The starting design was an 89-residue helical minibinder set against a bacterial protein containing a CHC2-type zinc finger domain. Its first two helices and the loop between them lay across the target's strands and neighbouring loops. All structures and binding outcomes here are computed estimates that only experiments could confirm.

Target sequence: MLAPPDREFEWIIAQKKETKFMAKKYNLENLRQVDFTRFINTPIREVSGKKLTLCPFHTEGSPSFFIYPDNSYHCFGCGTHGNAIDFLIKKLGYSFEHACSILEEL

Starting binder sequence: QTRPERIIQQTKDFAQALIKLAEENKRRRAAGLPEPGEEAPIASDAALLRSFNTMERNATKRMARAGVPAAEIRRLLRRLRRDFMRALQ

Predicted complex (target, then binder):
């Protein structure tokens, strides 16, 4: 063998398989839109169906973390963005399956 | 909706949220009520202004990278800033 398998490529393949499996077990589109704000510990101001708070992913003294009605988010300070599943994985460190199980129970 | 259009709309939505929150602070001040900034510094007019300035810089970069002409970016942000500063007084 001239080189070992590309571990990054194998990881990508495994992630795609896990997503397909979870899609059979969960309604992923519904879970992506679950209100994850119970996991945010800073004050949230609601305005026009949207939510504004301090970004959980970077430190600043100004509110830049914007949550849309579909519970997707974008930080105007650091650029992080995602949906509810992304938030649990990226901020709270859950696996994809664990994030799905948590969001389904909310 | 194209990527440039989405970025423009996101910028407008964020600016309008800051404008409405600044207007709320102004209304509370006019009514003699405690301002949200007295209870939480991140709700103050100063914090909202910092958020607006940060958004302005980052949205400029995002719009430029998405191909929005510089003159169009300036015109949009100038209008949003004018409305925001009016909300602050």
């Amino acid at each position: 063998m001239l080189a070992p398998p590309d571990r990054e490529f194998e990881w990508i393949i495994a992630q795609k398989k896990e997503t397909k499996f979870m899609a059979k077990k969960y309604n992923l589109e519904n879970l992506r839109q679950v209100d994850f704000t119970r996991f945010i510990n800073t004050p949230i101001r609601e305005v026009s169906g949207k939510k504004l708070t301090l970004c959980p992913f970077h430190t600043e003294g100004s509110p830049s973390f914007f949550i849309y009605p579909d519970n997707s988010y974008h930080c105007f300070g650091c650029g992080t963005h995602g949906n509810a599943i992304d938030f649990l994985i990226k901020k709270l460190g859950y696996s994809f399956e664990h994030a799905c199980s948590i969001l389904e129970e909310l | 909706q194209t990527r440039p259009e989405r970025i423009i709309q996101q910028t407008k939505d964020f600016a309008q949220a800051l404008i409405k929150l600044a207007e709320e602070n102004k209304r509370r001040r006019a009514a003699g009520l405690p301002e949200p900034g007295e209870e939480a510094p991140i709700a103050s007019d100063a914090a909202l202004l910092r958020s607006f300035n940060t958004m302005e810089r980052n949205a400029t970069k995002r719009m430029a990278r998405a191909g929005v002409p510089a003159a169009e970016i300036r015109r949009l942000l100038r209008r949003l800033r004018r409305d925001f500063m009016r909300a602050l007084q």

In helix 1, binder Phe14 sat among target Leu52, Ser64, Phe66 and Phe76, while Ala17, Lys20 and Leu21 gathered around target Val47. Binder Glu24 formed a salt bridge with target Arg45, and loop residues Ile42 and Ala43 covered target Pro43, Leu54 and Arg45. In helix 2, Arg50, Ser51 and Asn58 hydrogen-bonded to the target's backbone. Each variant was built on the template, meaning the best design so far, and compared with it.

Ala40Tyr/Leu77Phe was about as likely to bind as the starting design, by the model. The tyrosine reached from the loop to target Pro43, but binder Pro36 lost target Arg45, perhaps cancelling any gain. Position 77, in helix 3, made no lasting target contact with either side chain. Neither edit was kept.

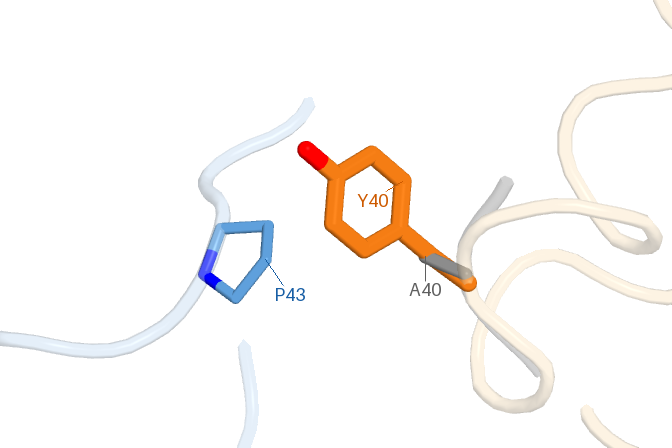
Ala40Tyr beside target Pro43, with the old side chain gray, the new one orange and target residues blue. The close-ups each come from a single predicted structure, whose polar contacts are dashed; some don't hold up in repeat predictions, and the text doesn't count them.

Leu21Met/Arg62Tyr lowered the modelled likelihood of binding. The methionine kept leucine's helix 1 contacts, reached target Leu52 and made a backbone hydrogen bond to target Arg45. In helix 2, the tyrosine settled against target His74 and Phe76, which arginine had only grazed. Binder Ile42 shifted off target Leu54 and binder Arg50 lost its bond to target Gly61, changes that may have outweighed the additions.

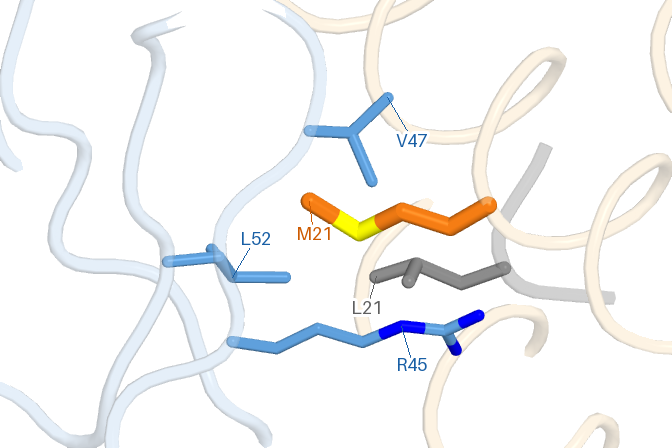
Leu21Met with target Arg45, Val47 and Leu52.

With Leu48Ala/Arg50His, the model again found binding less likely. In helix 2, the histidine bonded to target Glu60 in place of the Gly61 backbone, and the alanine gave up a faint contact with target Pro63. Binder Pro36 and Ala43 both came away from target Arg45, so a loosened loop may have been the cost.

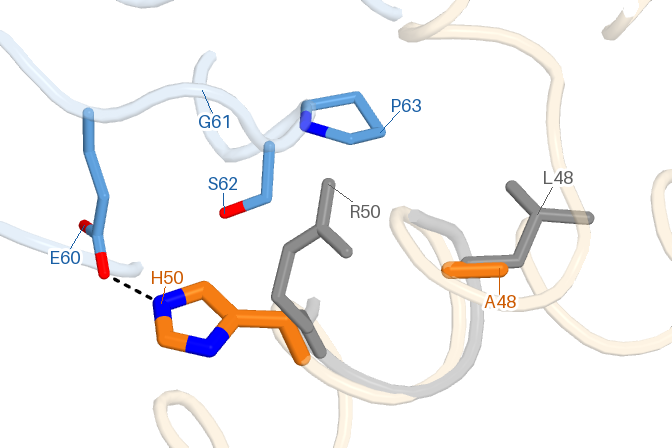
Arg50His and Leu48Ala with target Glu60, Gly61, Ser62 and Pro63.

Ala47Asn/Met63Leu was more likely to bind, by the model, and became the template. The edited helix 2 positions hardly explained this: residue 47 still only brushed target Gly61, Ser62 and Pro63, and residue 63 stayed clear of the target. Elsewhere, binder Arg62 gained a hydrogen bond to target His74 and binder Asn58 rested against target Phe76, although bonds from binder Ala43, Arg50 and Asn58 were lost. The helix may simply have seated differently.

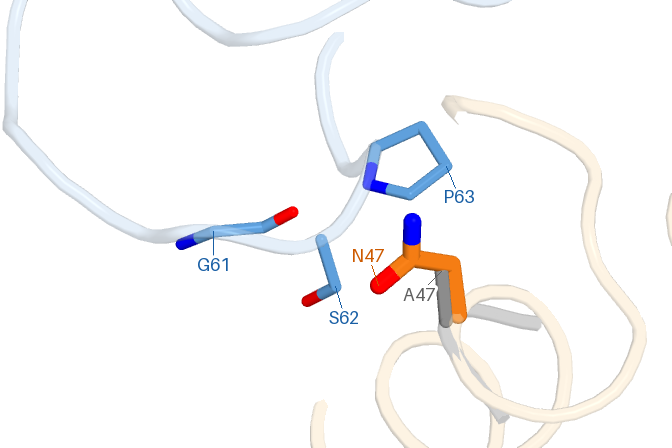
Ala47Asn near target Gly61, Ser62 and Pro63.

Phe14Asn/Ala43Val was predicted to be far less likely to bind, and could not be placed reliably on the target. A small polar asparagine would be a poor substitute for the ring lying among target Leu52, Phe66 and Phe76. The branched valine, in the loop beside target Arg45, may also have contributed.

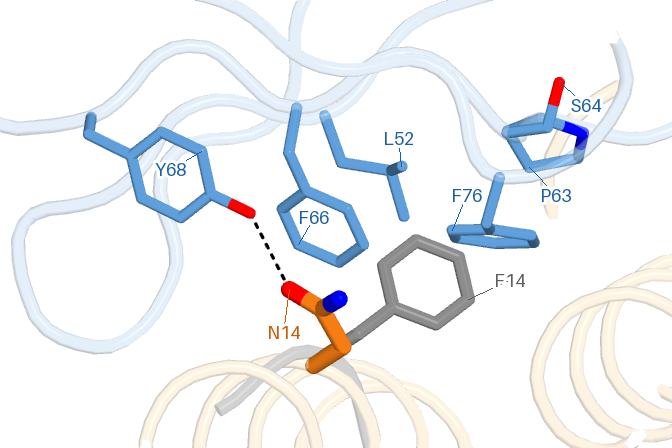
Phe14Asn with target Leu52, Pro63, Ser64, Phe66, Tyr68 and Phe76.

For Gln10Asp/Arg62Gln, the computed chance of binding fell sharply. The helix 1 aspartate lay against target Phe76, which glutamine had only skimmed, putting a negative charge by a nonpolar ring. The shorter Gln62 no longer bonded to target His74. Either change could have hurt.

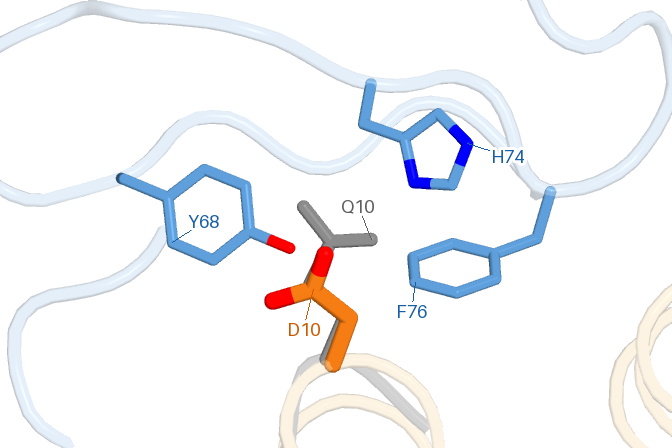
Gln10Asp with target Tyr68, His74 and Phe76.

Glu24Asp/Arg62His also made binding much less likely in the model. The aspartate preserved the salt bridge to target Arg45, but the histidine had no lasting hold on the target. Binder Lys20 also lost its hydrogen bond to target Ser48, suggesting that polar contacts had suffered on both helices.

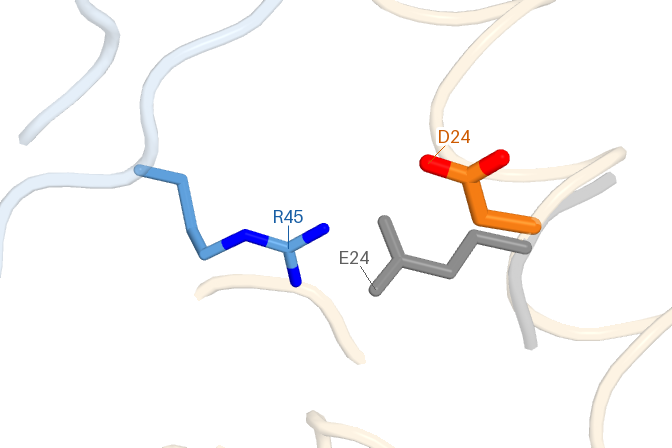
Glu24Asp with target Arg45.

The model rated Thr11Phe/Ala40Ile far less likely to bind. The larger side chains turned glancing contacts into full ones, the helix 1 phenylalanine with target Phe76 and the loop isoleucine with target Pro43. However, binder Met55 and Asn58 stopped resting against Phe76, so the new ring may have crowded out helix 2.

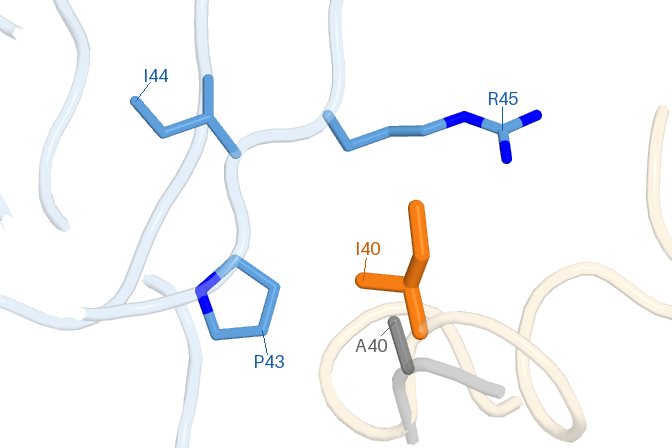
Ala40Ile with target Pro43, Ile44 and Arg45.

Phe14Trp/Arg62His left binding far less likely by the model, with no dependable pose. Tryptophan is aromatic but may be too bulky for the site between target Leu52, Phe66 and Phe76. The histidine had already appeared in a poor variant, so the effects could not be separated.

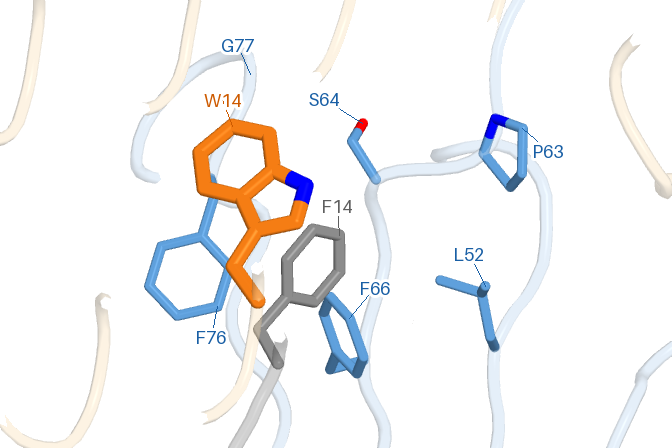
Phe14Trp with target Leu52, Pro63, Ser64, Phe66, Phe76 and Gly77.

Leu18Ile/Arg62Ile brought a large drop in the predicted likelihood of binding. Position 18, in helix 1, grazed target Leu52 both before and after, while Ile62 could not make arginine's hydrogen bond to target His74. Both isoleucines also branch close to the backbone, which generally suits helices less well.

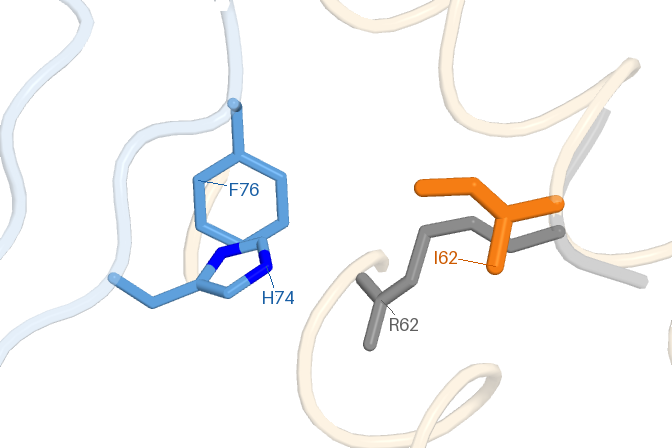
Arg62Ile with target His74 and Phe76.

Asp13Glu/Ile42Gly was much less likely to bind, according to the model. The helix 1 glutamate stayed against target Lys50, as aspartate had. Glycine made a backbone hydrogen bond to target Arg45 but gave up isoleucine's contacts with target Pro43, Thr53, Leu54 and Pro63. Uncovering that largely nonpolar patch and making the loop more flexible seemed the likelier cause.

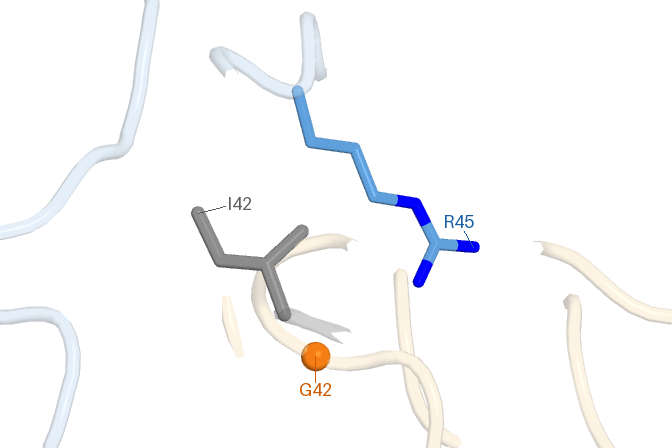
Ile42Gly with target Arg45, the old binder laid onto the new pose.

With Lys20Glu/Thr54Ile, modelled binding became far less likely. Despite the charge reversal, position 20 kept its contact with target Val47 and its bond to target Ser48. In helix 2, threonine's hydrogen bond to target Glu60 gave way to isoleucine lying against Glu60 and Phe76, possibly leaving that carboxylate short of a partner.

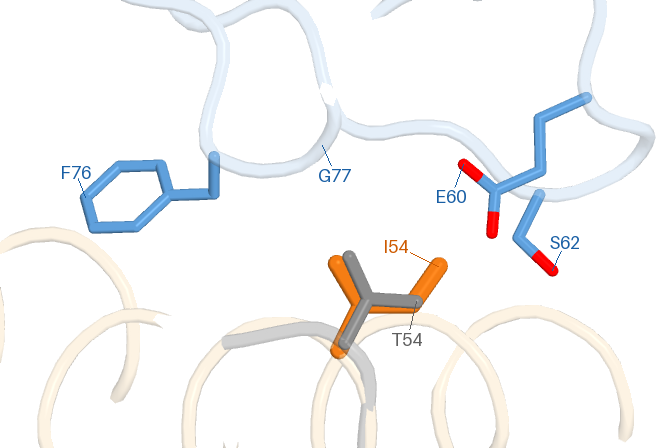
Thr54Ile with target Glu60, Ser62, Phe76 and Gly77.

Ser51Thr/Asn58Arg cut the predicted chance of binding steeply. Threonine kept serine's hydrogen bond to the target Pro63 backbone, and the long arginine bonded to the backbone of target Phe76, Gly77 and Cys78. Meanwhile binder Thr54 and Arg62 lost their bonds to target Glu60 and His74, as though helix 2 had shifted to make room.

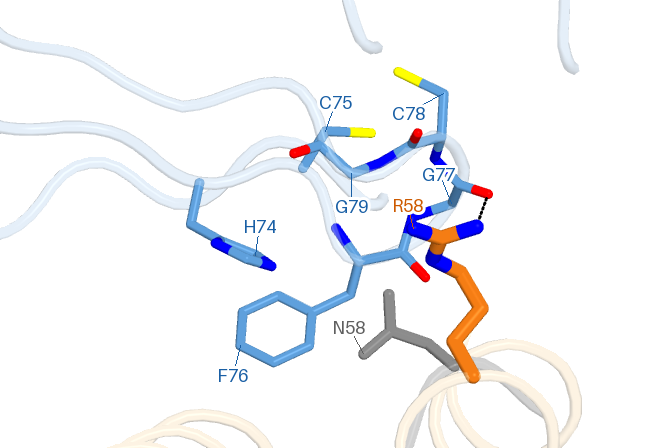
Asn58Arg with target His74, Cys75, Phe76, Gly77, Cys78 and Gly79.

Ile42Ala/Arg62Tyr was far less likely to bind than the template, by the model. Alanine retained only target Leu54 from the patch isoleucine had covered, again suggesting a need for bulk at this loop position. The tyrosine merely brushed target Phe76 and Gly79, with no bond to His74.

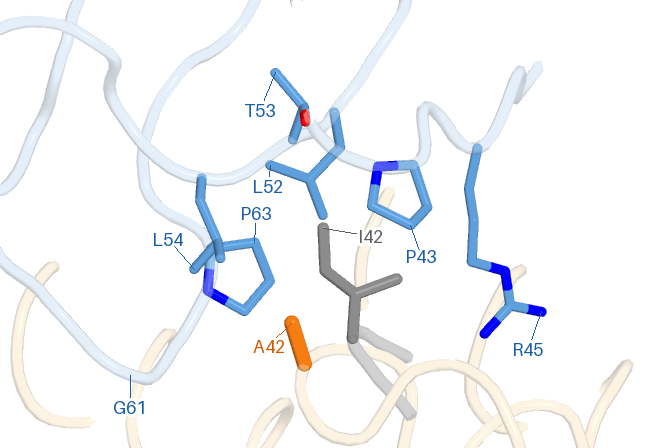
Ile42Ala with target Pro43, Arg45, Leu52, Thr53, Leu54, Gly61 and Pro63.

The model judged Phe14Tyr/Ser51Gln much less likely to bind and found no convincing placement for it. Tyrosine would bring a hydroxyl into the mostly nonpolar site around target Leu52 and Phe66. Glutamine may also have been too long to replace serine's close bond to the target Pro63 backbone.

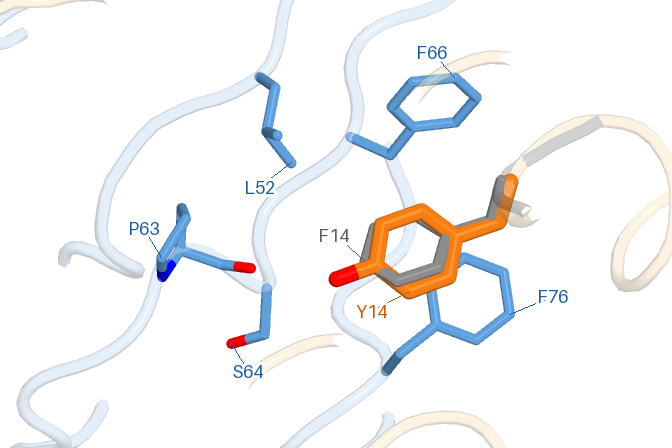
Phe14Tyr with target Leu52, Pro63, Ser64, Phe66 and Phe76, the variant laid onto the earlier design's pose.

For Ala43Glu/Ser51Ile, binding was likewise computed to be far less likely, and the pose was uncertain. Isoleucine had no hydroxyl to offer the target Pro63 backbone. The loop glutamate might have paired with target Arg45, but could also have put a charge against nearby nonpolar residues.

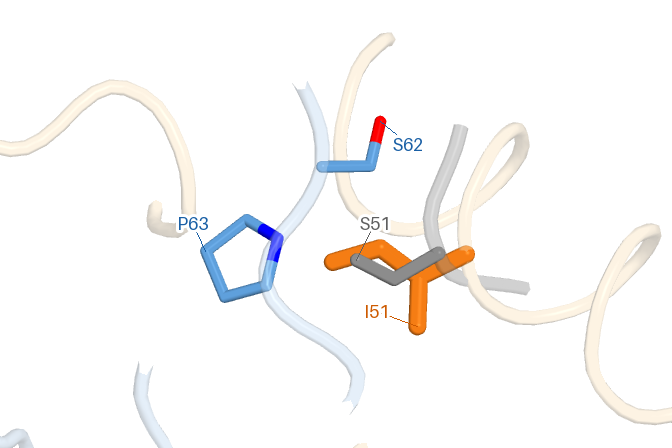
Ser51Ile with target Ser62 and Pro63.

Ala17Trp/Arg62Ala came out far less likely to bind, with the model unable to settle on a pose. The helix 1 alanine had fitted against target Val47 and Phe66, probably leaving little room for tryptophan. The other edit removed the side chain that had reached target His74.

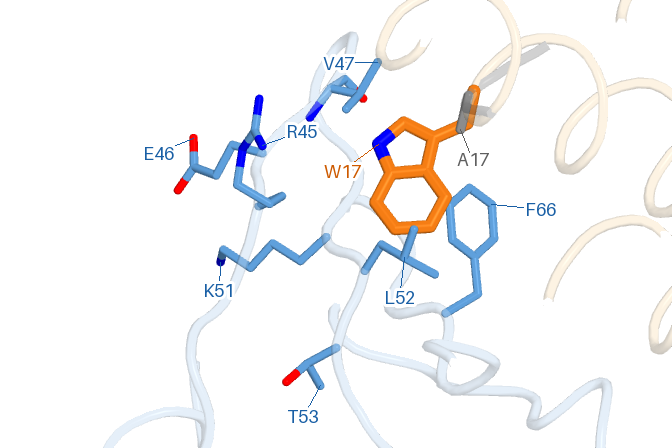
Ala17Trp with target Arg45, Glu46, Val47, Lys51, Leu52, Thr53 and Phe66, the variant laid onto the earlier design's pose.

Ala43Phe/Ala59Glu raised the likelihood of binding, by the model, and became the template. Where alanine had touched only target Arg45, the phenylalanine also reached target Pro43, Ile44, Leu52 and Pro63, plausibly filling a nonpolar hollow under the loop. The helix 2 glutamate made a new contact with target Phe76, so the credit could not go to one edit. Binder Asn47 now lay against target Ser62, and the gain came even though binder Arg62 lost its bond to target His74.

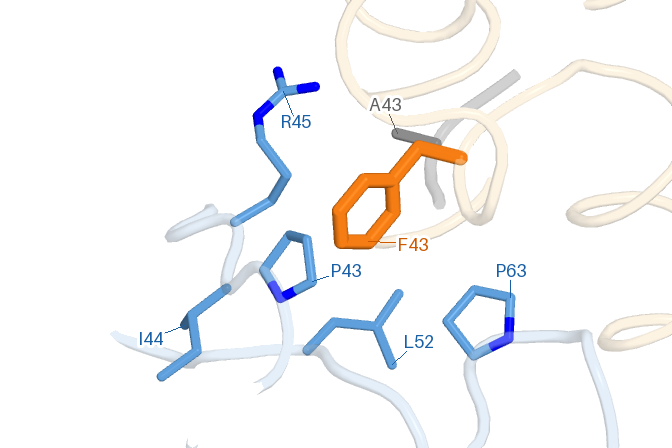
Ala43Phe with target Pro43, Ile44, Arg45, Leu52 and Pro63.

The best design overall carried Ala43Phe/Ala47Asn/Ala59Glu/Met63Leu. By the model, it was far more likely to bind than the starting design, and its interface was predicted with confidence.

Final binder sequence: QTRPERIIQQTKDFAQALIKLAEENKRRRAAGLPEPGEEAPIFSDANLLRSFNTMERNETKRLARAGVPAAEIRRLLRRLRRDFMRALQ

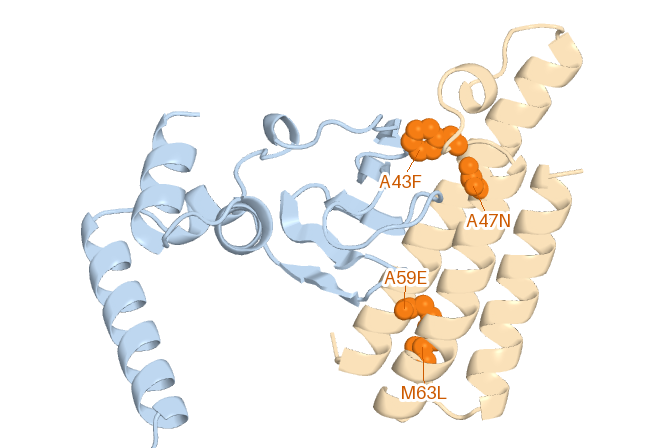
The final complex, with the target pale blue, the binder pale orange and side chains that differ from the start as orange spheres.

Since edits always came in pairs, the preferences at single positions remained inferences. The predictions favored well-fitted nonpolar side chains at the centre: binder Phe14 among target Leu52, Phe66 and Phe76, a small Ala17 against target Val47, and Ile42 and Phe43 over the patch formed by target Pro43, Leu52, Leu54 and Pro63. In helix 2, they favored short polar Ser51 and Asn58 bonding to the target's backbone, with Met55 against target Phe76 and with Asn47, Glu59 and Leu63 retained.

The changes to avoid, by the same predictions, were replacing binder Phe14 even with another aromatic, shrinking Ile42, enlarging residues 17, 51 or 58, and crowding target Phe76 from helix 1. Binder Arg62 also seemed worth keeping: every variant that replaced it was predicted less likely to bind, although the best design did without its bond to target His74.